Client: My target is an HI1450 family dsDNA-mimic protein from an uncultured Tolumonas species: MDQQQTELDVLIDQAYELFLELAADNLDEATLHRFNQEFPERGGLGDCEPEADWEEEIQAEVKPEEWLEVRVGLLNAEQEFDYLFARMLISREPDSQECHILWQPE

My starting design is an 85-residue minibinder: SELEELRRLVERLVREFREALRAGDVERAERINAEIRRLYREMGRSGSPEMRRLLRQLREILRDIFKEMKEEHPEAIEELRRRLQ

Folding the sequences together gives this model.
Amino acid sequence: MDQQQTELDVLIDQAYELFLELAADNLDEATLHRFNQEFPERGGLGDCEPEADWEEEIQAEVKPEEWLEVRVGLLNAEQEFDYLFARMLISREPDSQECHILWQPE
Amino acid sequence: SELEELRRLVERLVREFREALRAGDVERAERINAEIRRLYREMGRSGSPEMRRLLRQLREILRDIFKEMKEEHPEAIEELRRRLQ
Repeated sequence: MDQQQTELDVLIDQAYELFLELAADNLDEATLHRFNQEFPERGGLGDCEPEADWEEEIQAEVKPEEWLEVRVGLLNAEQEFDYLFARMLISREPDSQECHILWQPE
Repeated sequence: SELEELRRLVERLVREFREALRAGDVERAERINAEIRRLYREMGRSGSPEMRRLLRQLREILRDIFKEMKEEHPEAIEELRRRLQ
């Protein structure tokens, strides 16, 4: 069994579950409506190392070996994001519940 | 099992999508893309975690296919993009 891939998938699934819990309170009404209409057909989750464009206090905290960036958005036909509902930072530490969420990023 | 059936379906869709693009059969590629979108819609609500992970892998494979085919069959890719817009 690929332990590293399994751990990554768990983090991505956790991020999505958290997104779902918080979306109604953090996305504006039009964006939540768009999520409900379009995400079933062309929504997707992505992961990467934390980008360098987070706010300074967050960027100082989030080392790539300790954090994962997860993106929730809409994918174009080529399976690249053309819209993001959220960018999320999830701690890789097993017992940590720390996260950072940027809702409706540009 | 349902997971094994989904895996076989995904493998077939990937193979047929690649074959259609290599043959320049853009109509067939478009129909396969529509089938894949229907699959995402159905599994996004009711699929198990394992099924959702498989569909995430499918998206990565499709992205790689588009990159490969842009180099090998750019005319087919441009026509497909126009149809999907």

How does it sit?

Consultant: Every structure and binding outcome here is a prediction from a modelled interface, not a measurement. Binder helix 3 supplies most contacts. Its R53 and R56 form salt bridges with the target's acidic D9/D13 patch, its R59 hydrogen-bonds to the backbone of target G43, and its L62, R63 and F66 lie against the target's A77–E80 stretch. On helix 2, binder R37 and R41 pair with target E41, while on helix 4, binder R81 pairs with target E78. Each trial modifies the best design so far, the incumbent.

Client: Is predicted binding gained or reduced with R37K and K67M?

Consultant: Reduced. Binder R37 has a salt bridge to target E41, while binder K67 only grazes target E80. The variant cannot be placed reliably, so its contacts are unknown, and neither substitution can be blamed alone.

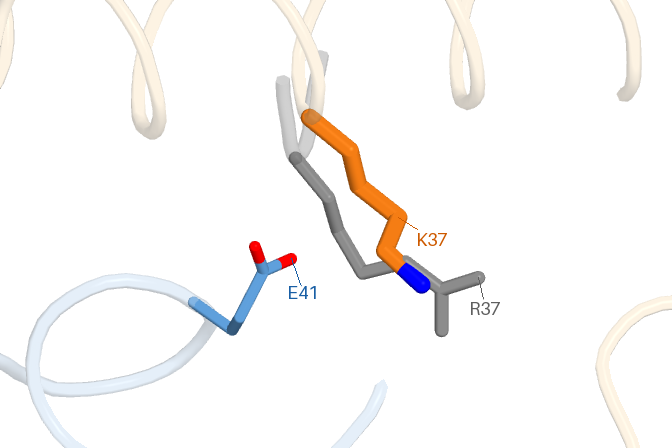
R37K beside target E41, with the old side chain gray, the new one orange and the target blue. In every panel, a dashed line is a polar contact in that particular model; only those that persist from model to model count as bonds in the text.

Client: Does predicted binding get worse or better with R59K?

Consultant: Better, so this becomes the incumbent. Lysine keeps arginine's hydrogen bond to the target G43 backbone and its packing against target L75. Elsewhere, binder Y40, R41 and R52 gain contacts with target Q79, E41 and Y16 respectively, while binder L62 eases off Q79. The shorter side chain may let the helices settle differently.

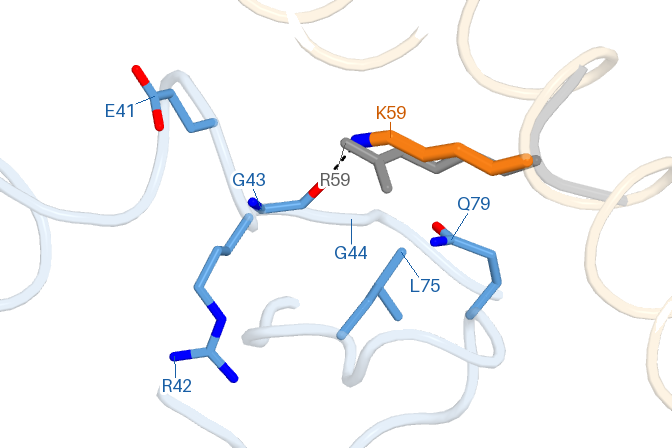
R59K with target E41, G43, L75 and Q79.

Client: Relative to the incumbent, is L62F modelled as tighter or looser?

Consultant: Much looser. Binder L62, on helix 3, only brushes target Q79, yet with phenylalanine no dependable pose emerges. Perhaps the site has no room for a rigid ring.

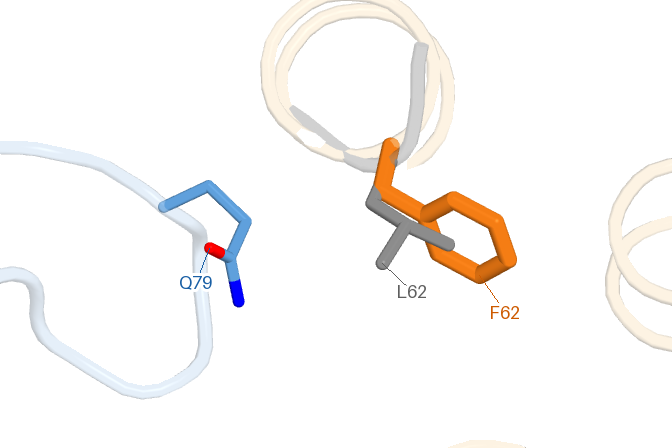
L62F beside target Q79.

Client: How does R53N with R81H fare against the incumbent?

Consultant: It fares far worse in the prediction. Binder R53 pairs with target D13, and binder R81 with target E78. The variant has no trustworthy placement. Removing positive charge from two acidic sites is a plausible cause, though this trial cannot separate them.

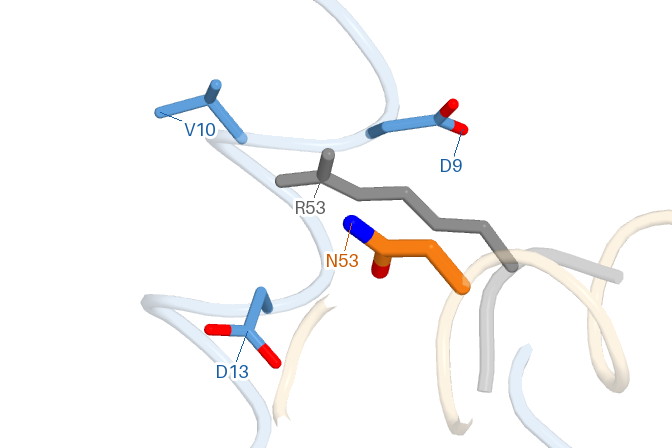
R53N with target D9, V10 and D13.

Client: In which direction does P74G shift predicted affinity?

Consultant: Downward. Neither proline nor glycine holds a target contact at this helix 4 position, but binder Y40 loses its hydrogen bond to target Q79. Glycine's flexibility may unsettle the binder's fold.

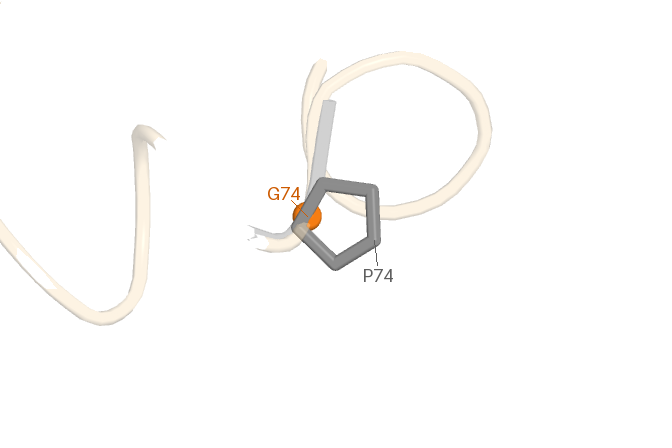
P74G, with no target residue near enough to draw.

Client: Is R53N alone neutral for binding?

Consultant: No, it's predicted to be very detrimental. Binder R53 rests on target D9 and pairs with D13, and with asparagine the pose again becomes uncertain. A short, neutral amide probably serves these aspartates poorly. The earlier large drop therefore needs no contribution from R81H.

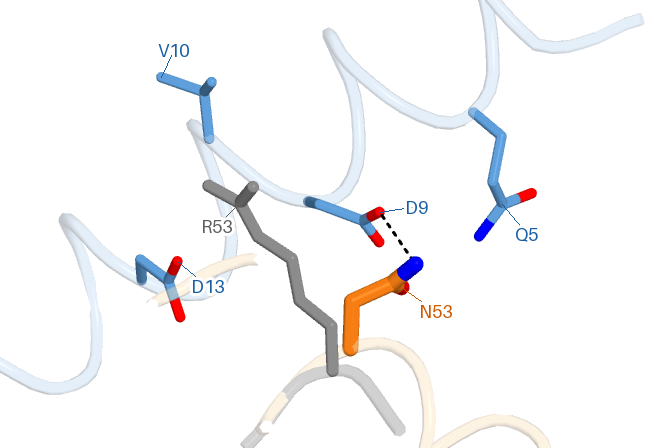
R53N with target Q5, D9, V10 and D13.

Client: Is modelled binding gained or reduced with R41Y and R53H?

Consultant: Reduced. At binder 41, tyrosine gives up the salt bridge to target E41 and leans on target P40. Binder H53 touches target M1, Q5 and D9 and hydrogen-bonds to D9, but the D13 salt bridge is gone. Given R53N, I suspect that loss, although the two substitutions are confounded.

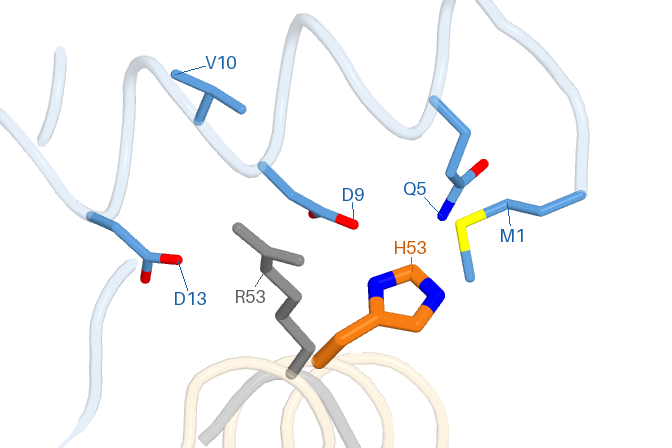
R53H with target M1, Q5, D9 and D13.

Client: Does binding get worse or better with Y40F and R41Y?

Consultant: Far better, by prediction, and both enter the incumbent. Binder F40 loses the hydrogen bond to target Q79 and only skims target P40 and Q79. Binder Y41 trades a salt bridge for packing across target P40 and E41, and binder L62 returns to target Q79. Aromatic rings often stack well on proline, which may help, but the credit belongs to the pair.

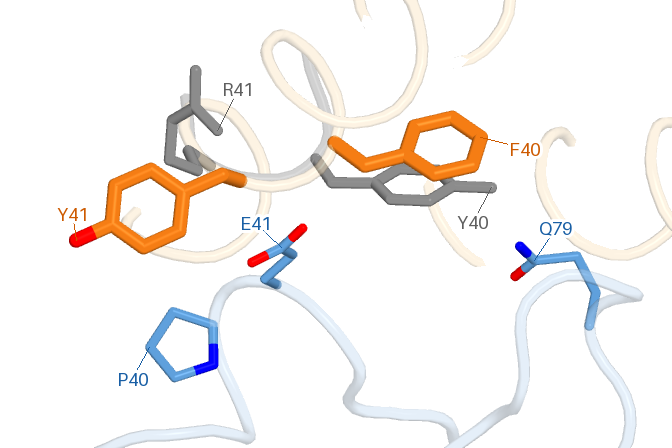
Y40F and R41Y with target P40, E41 and Q79.

Client: Is R37L with R52Q expected to bind tighter or looser?

Consultant: Looser. Binder position 37 exchanges its salt bridge to target E41 for a faint touch on target Q79. Binder R52 pairs with target D13 and E17 and lies against Y16, whereas glutamine holds no lasting contact. Either lost charge could matter on such an acidic surface.

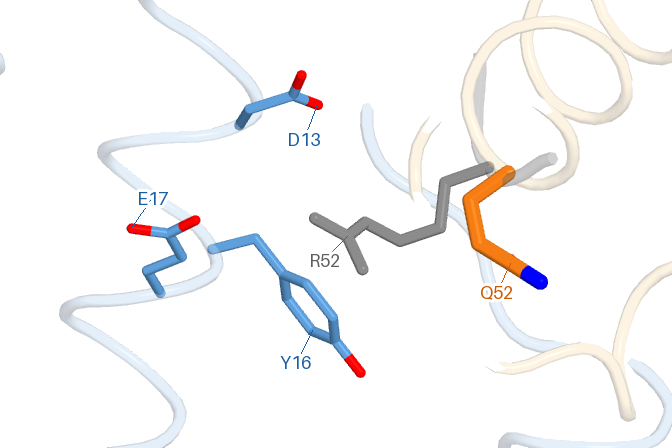
R52Q with target D13, Y16 and E17.

Client: How does E68Q fare?

Consultant: About equally in the prediction, so it isn't kept. Neither side chain at this helix 3 position engages the target steadily. Binder R52 picks up packing against target L45, without evident benefit.

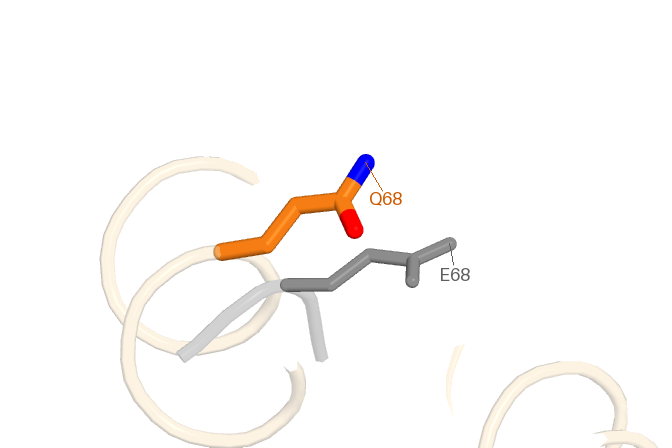
E68Q, with no target residue within drawing range.

Client: Which way do Y41Q and L62R together shift affinity?

Consultant: Downward; predicted affinity drops sharply. Binder Y41 covers target P40 and E41, and binder L62 sits against target Q79. No reliable pose survives their replacement. Lost packing at either site could be responsible, and extra positive charge evidently doesn't guarantee a gain.

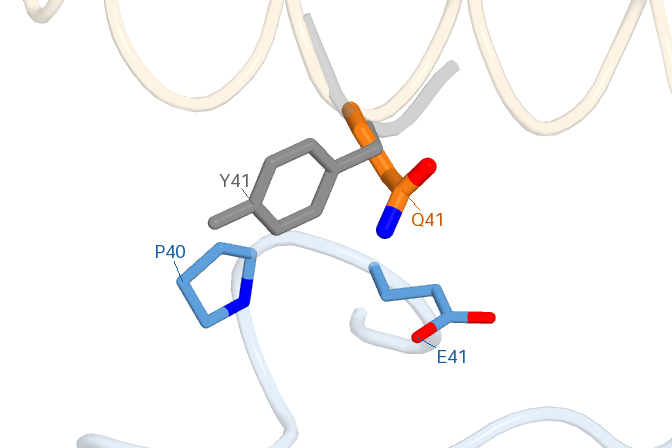
Y41Q with target P40 and E41.

Client: Is K59R with L62N a neutral change?

Consultant: No, it's computed to be strongly detrimental. Binder R59 stays against target L75 but hydrogen-bonds to target Q79 instead of the G43 backbone, while binder N62 still meets Q79. Binder K70 gains a salt bridge to target E80, and binder R37 loses its own to target E41. Undoing R59K and making position 62 polar may both contribute.

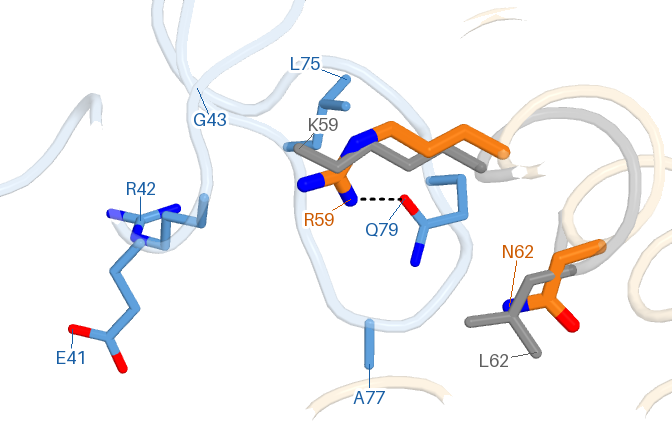
K59R and L62N with target E41, G43, L75 and Q79.

Client: Is predicted binding gained or reduced with L55V?

Consultant: Gained, and the substitution is carried forward. Neither residue at this helix 3 position has a stable target contact. However, binder R37 now packs against target E41, binder R52 meets target L45, and binder K59 adds a hydrogen bond to the target E41 backbone. The smaller valine may act indirectly, letting its neighbours seat better.

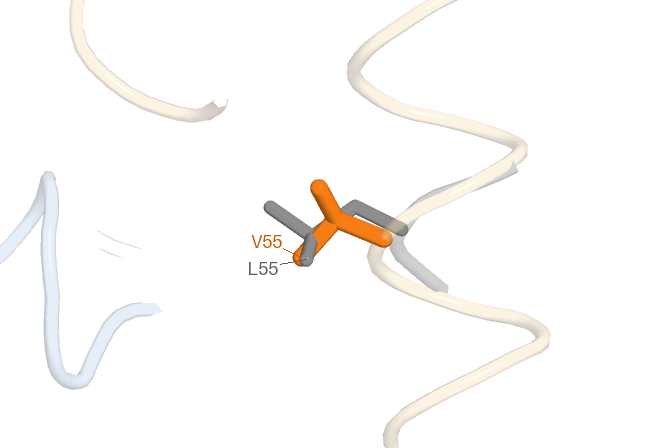
L55V, with no target residue close enough to show.

Client: Does predicted binding get worse or better with R53Q?

Consultant: Worse. Glutamine still lies against target D9, but a hydrogen bond replaces the salt bridge to target D13, and the contacts gained with L55V disappear. Alongside asparagine and histidine, this suggests that polarity alone is insufficient, and that the site favors arginine's charge and reach.

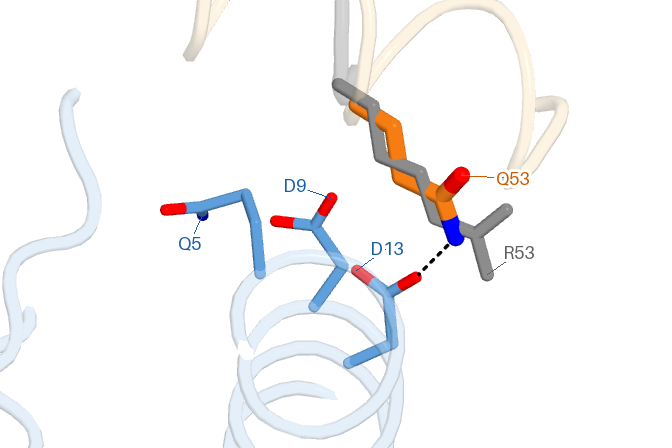
R53Q with target Q5, D9 and D13.

Client: Is K59I modelled as tighter or looser than the incumbent?

Consultant: Much looser. Binder K59 hydrogen-bonds to the backbone of target E41 and G43 while lying along target L75 and Q79. The variant has no convincing pose, plausibly because isoleucine's short, branched side chain cannot donate hydrogen bonds.

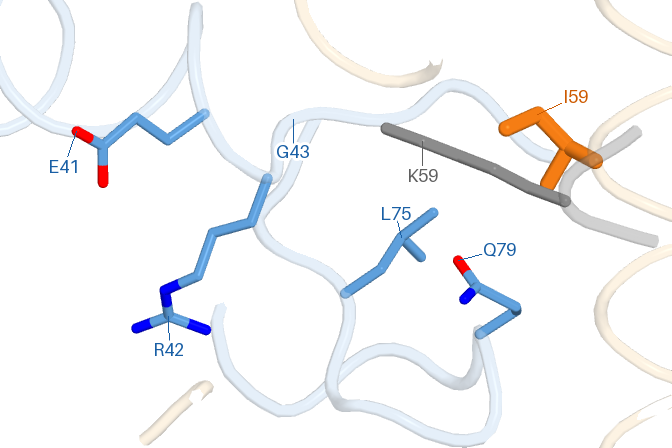
K59I with target E41, G43, L75 and Q79.

Client: How does Q57M with L62K fare?

Consultant: Far worse, by prediction. Binder position 57 has no persistent target contact either way, and binder K62 meets target Q79 as leucine does. Binder R37's packing and K59's hydrogen bond, both with target E41, are lost. Earlier trials point toward position 62, but Q57M cannot be cleared.

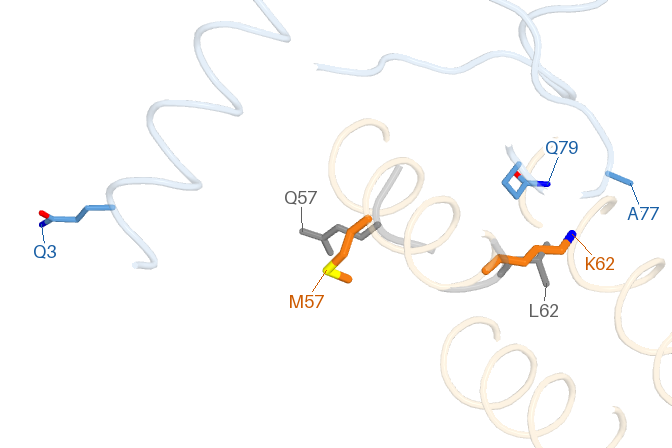
Q57M and L62K with target Q3, A77 and Q79.

Client: In which direction do R56M and R63G shift affinity?

Consultant: Upward; predicted affinity rises, and both join the incumbent. Binder R56 pairs with target D9 and touches I12 and L45, whereas methionine nestles against target F39, G43, G44 and L45. Binder G63 gives up arginine's packing on target Q79 and E80, only grazing E78 and Q79, and binder L84 leaves target A77. A flexible, nonpolar chain may suit the target's F39/L45 patch, though neither substitution is tested alone.

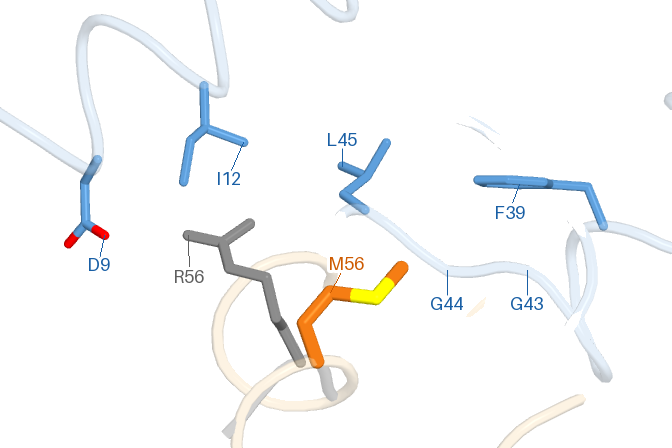
R56M with target D9, I12, F39, G43, G44 and L45.

Client: Is R45Y with G63D neutral for binding?

Consultant: No, it's predicted to be highly detrimental. Binder R45, on helix 2, rests on target P40, and binder G63 lies near target E78. Aspartate might be repelled there, or tyrosine might fit poorly, but without a credible pose both remain guesses.

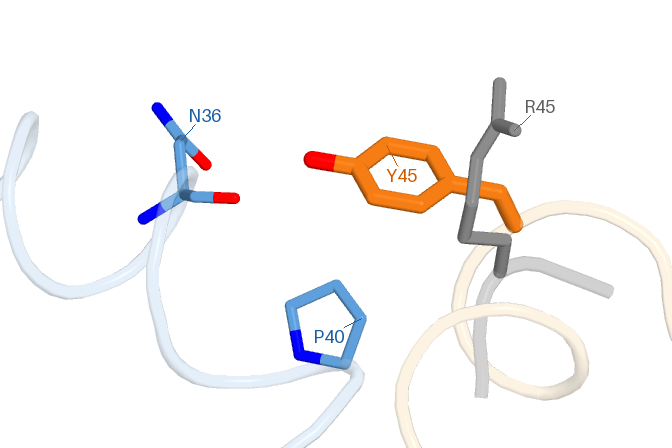
R45Y laid onto the earlier design's pose, with target N36 and P40.

Client: Which design is best overall?

Consultant: The one carrying Y40F, R41Y, L55V, R56M, R59K and R63G. It is predicted to bind far better than the start, with a confidently modelled interface.

Its sequence is: SELEELRRLVERLVREFREALRAGDVERAERINAEIRRLFYEMGRSGSPEMRRLVMQLKEILGDIFKEMKEEHPEAIEELRRRLQ

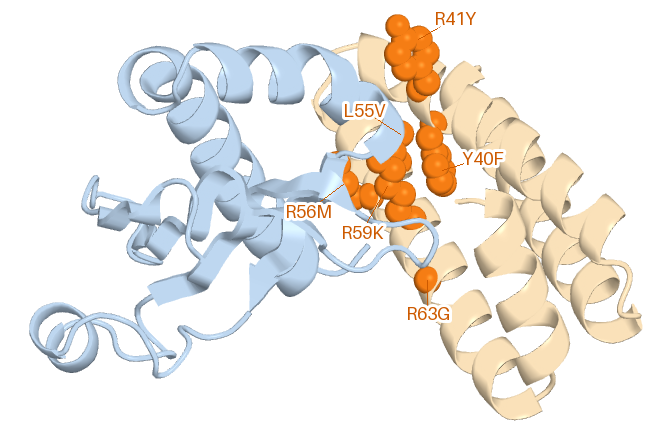
The final complex, with the target pale blue, the binder pale orange and side chains that differ from the start as orange spheres.

Client: What does this target want from a binder?

Consultant: The predictions favor well-placed positive charge. That means arginine at binder 53 for target D9 and D13, and lysine at binder 59 for the backbone of target E41 and G43, both supported by single substitutions. Binder R52 and R81 pair with target D13 and E78 respectively, though their individual worth is untested.

Around those charges, the predictions favor nonpolar packing: binder Y41 on target P40, binder M56 on target F39 and L45, and binder L62 on target Q79. The Y41 and M56 gains come paired with F40 and G63 respectively. Binder F66, never varied, covers target A77 and E78, and valine at binder 55 appears to help indirectly.

They argue against shorter, neutral residues at binder 53, isoleucine at 59 and glycine at 74. Every variant replacing binder L62 fares far worse, though only phenylalanine is tested alone, so the predictions favor keeping that leucine.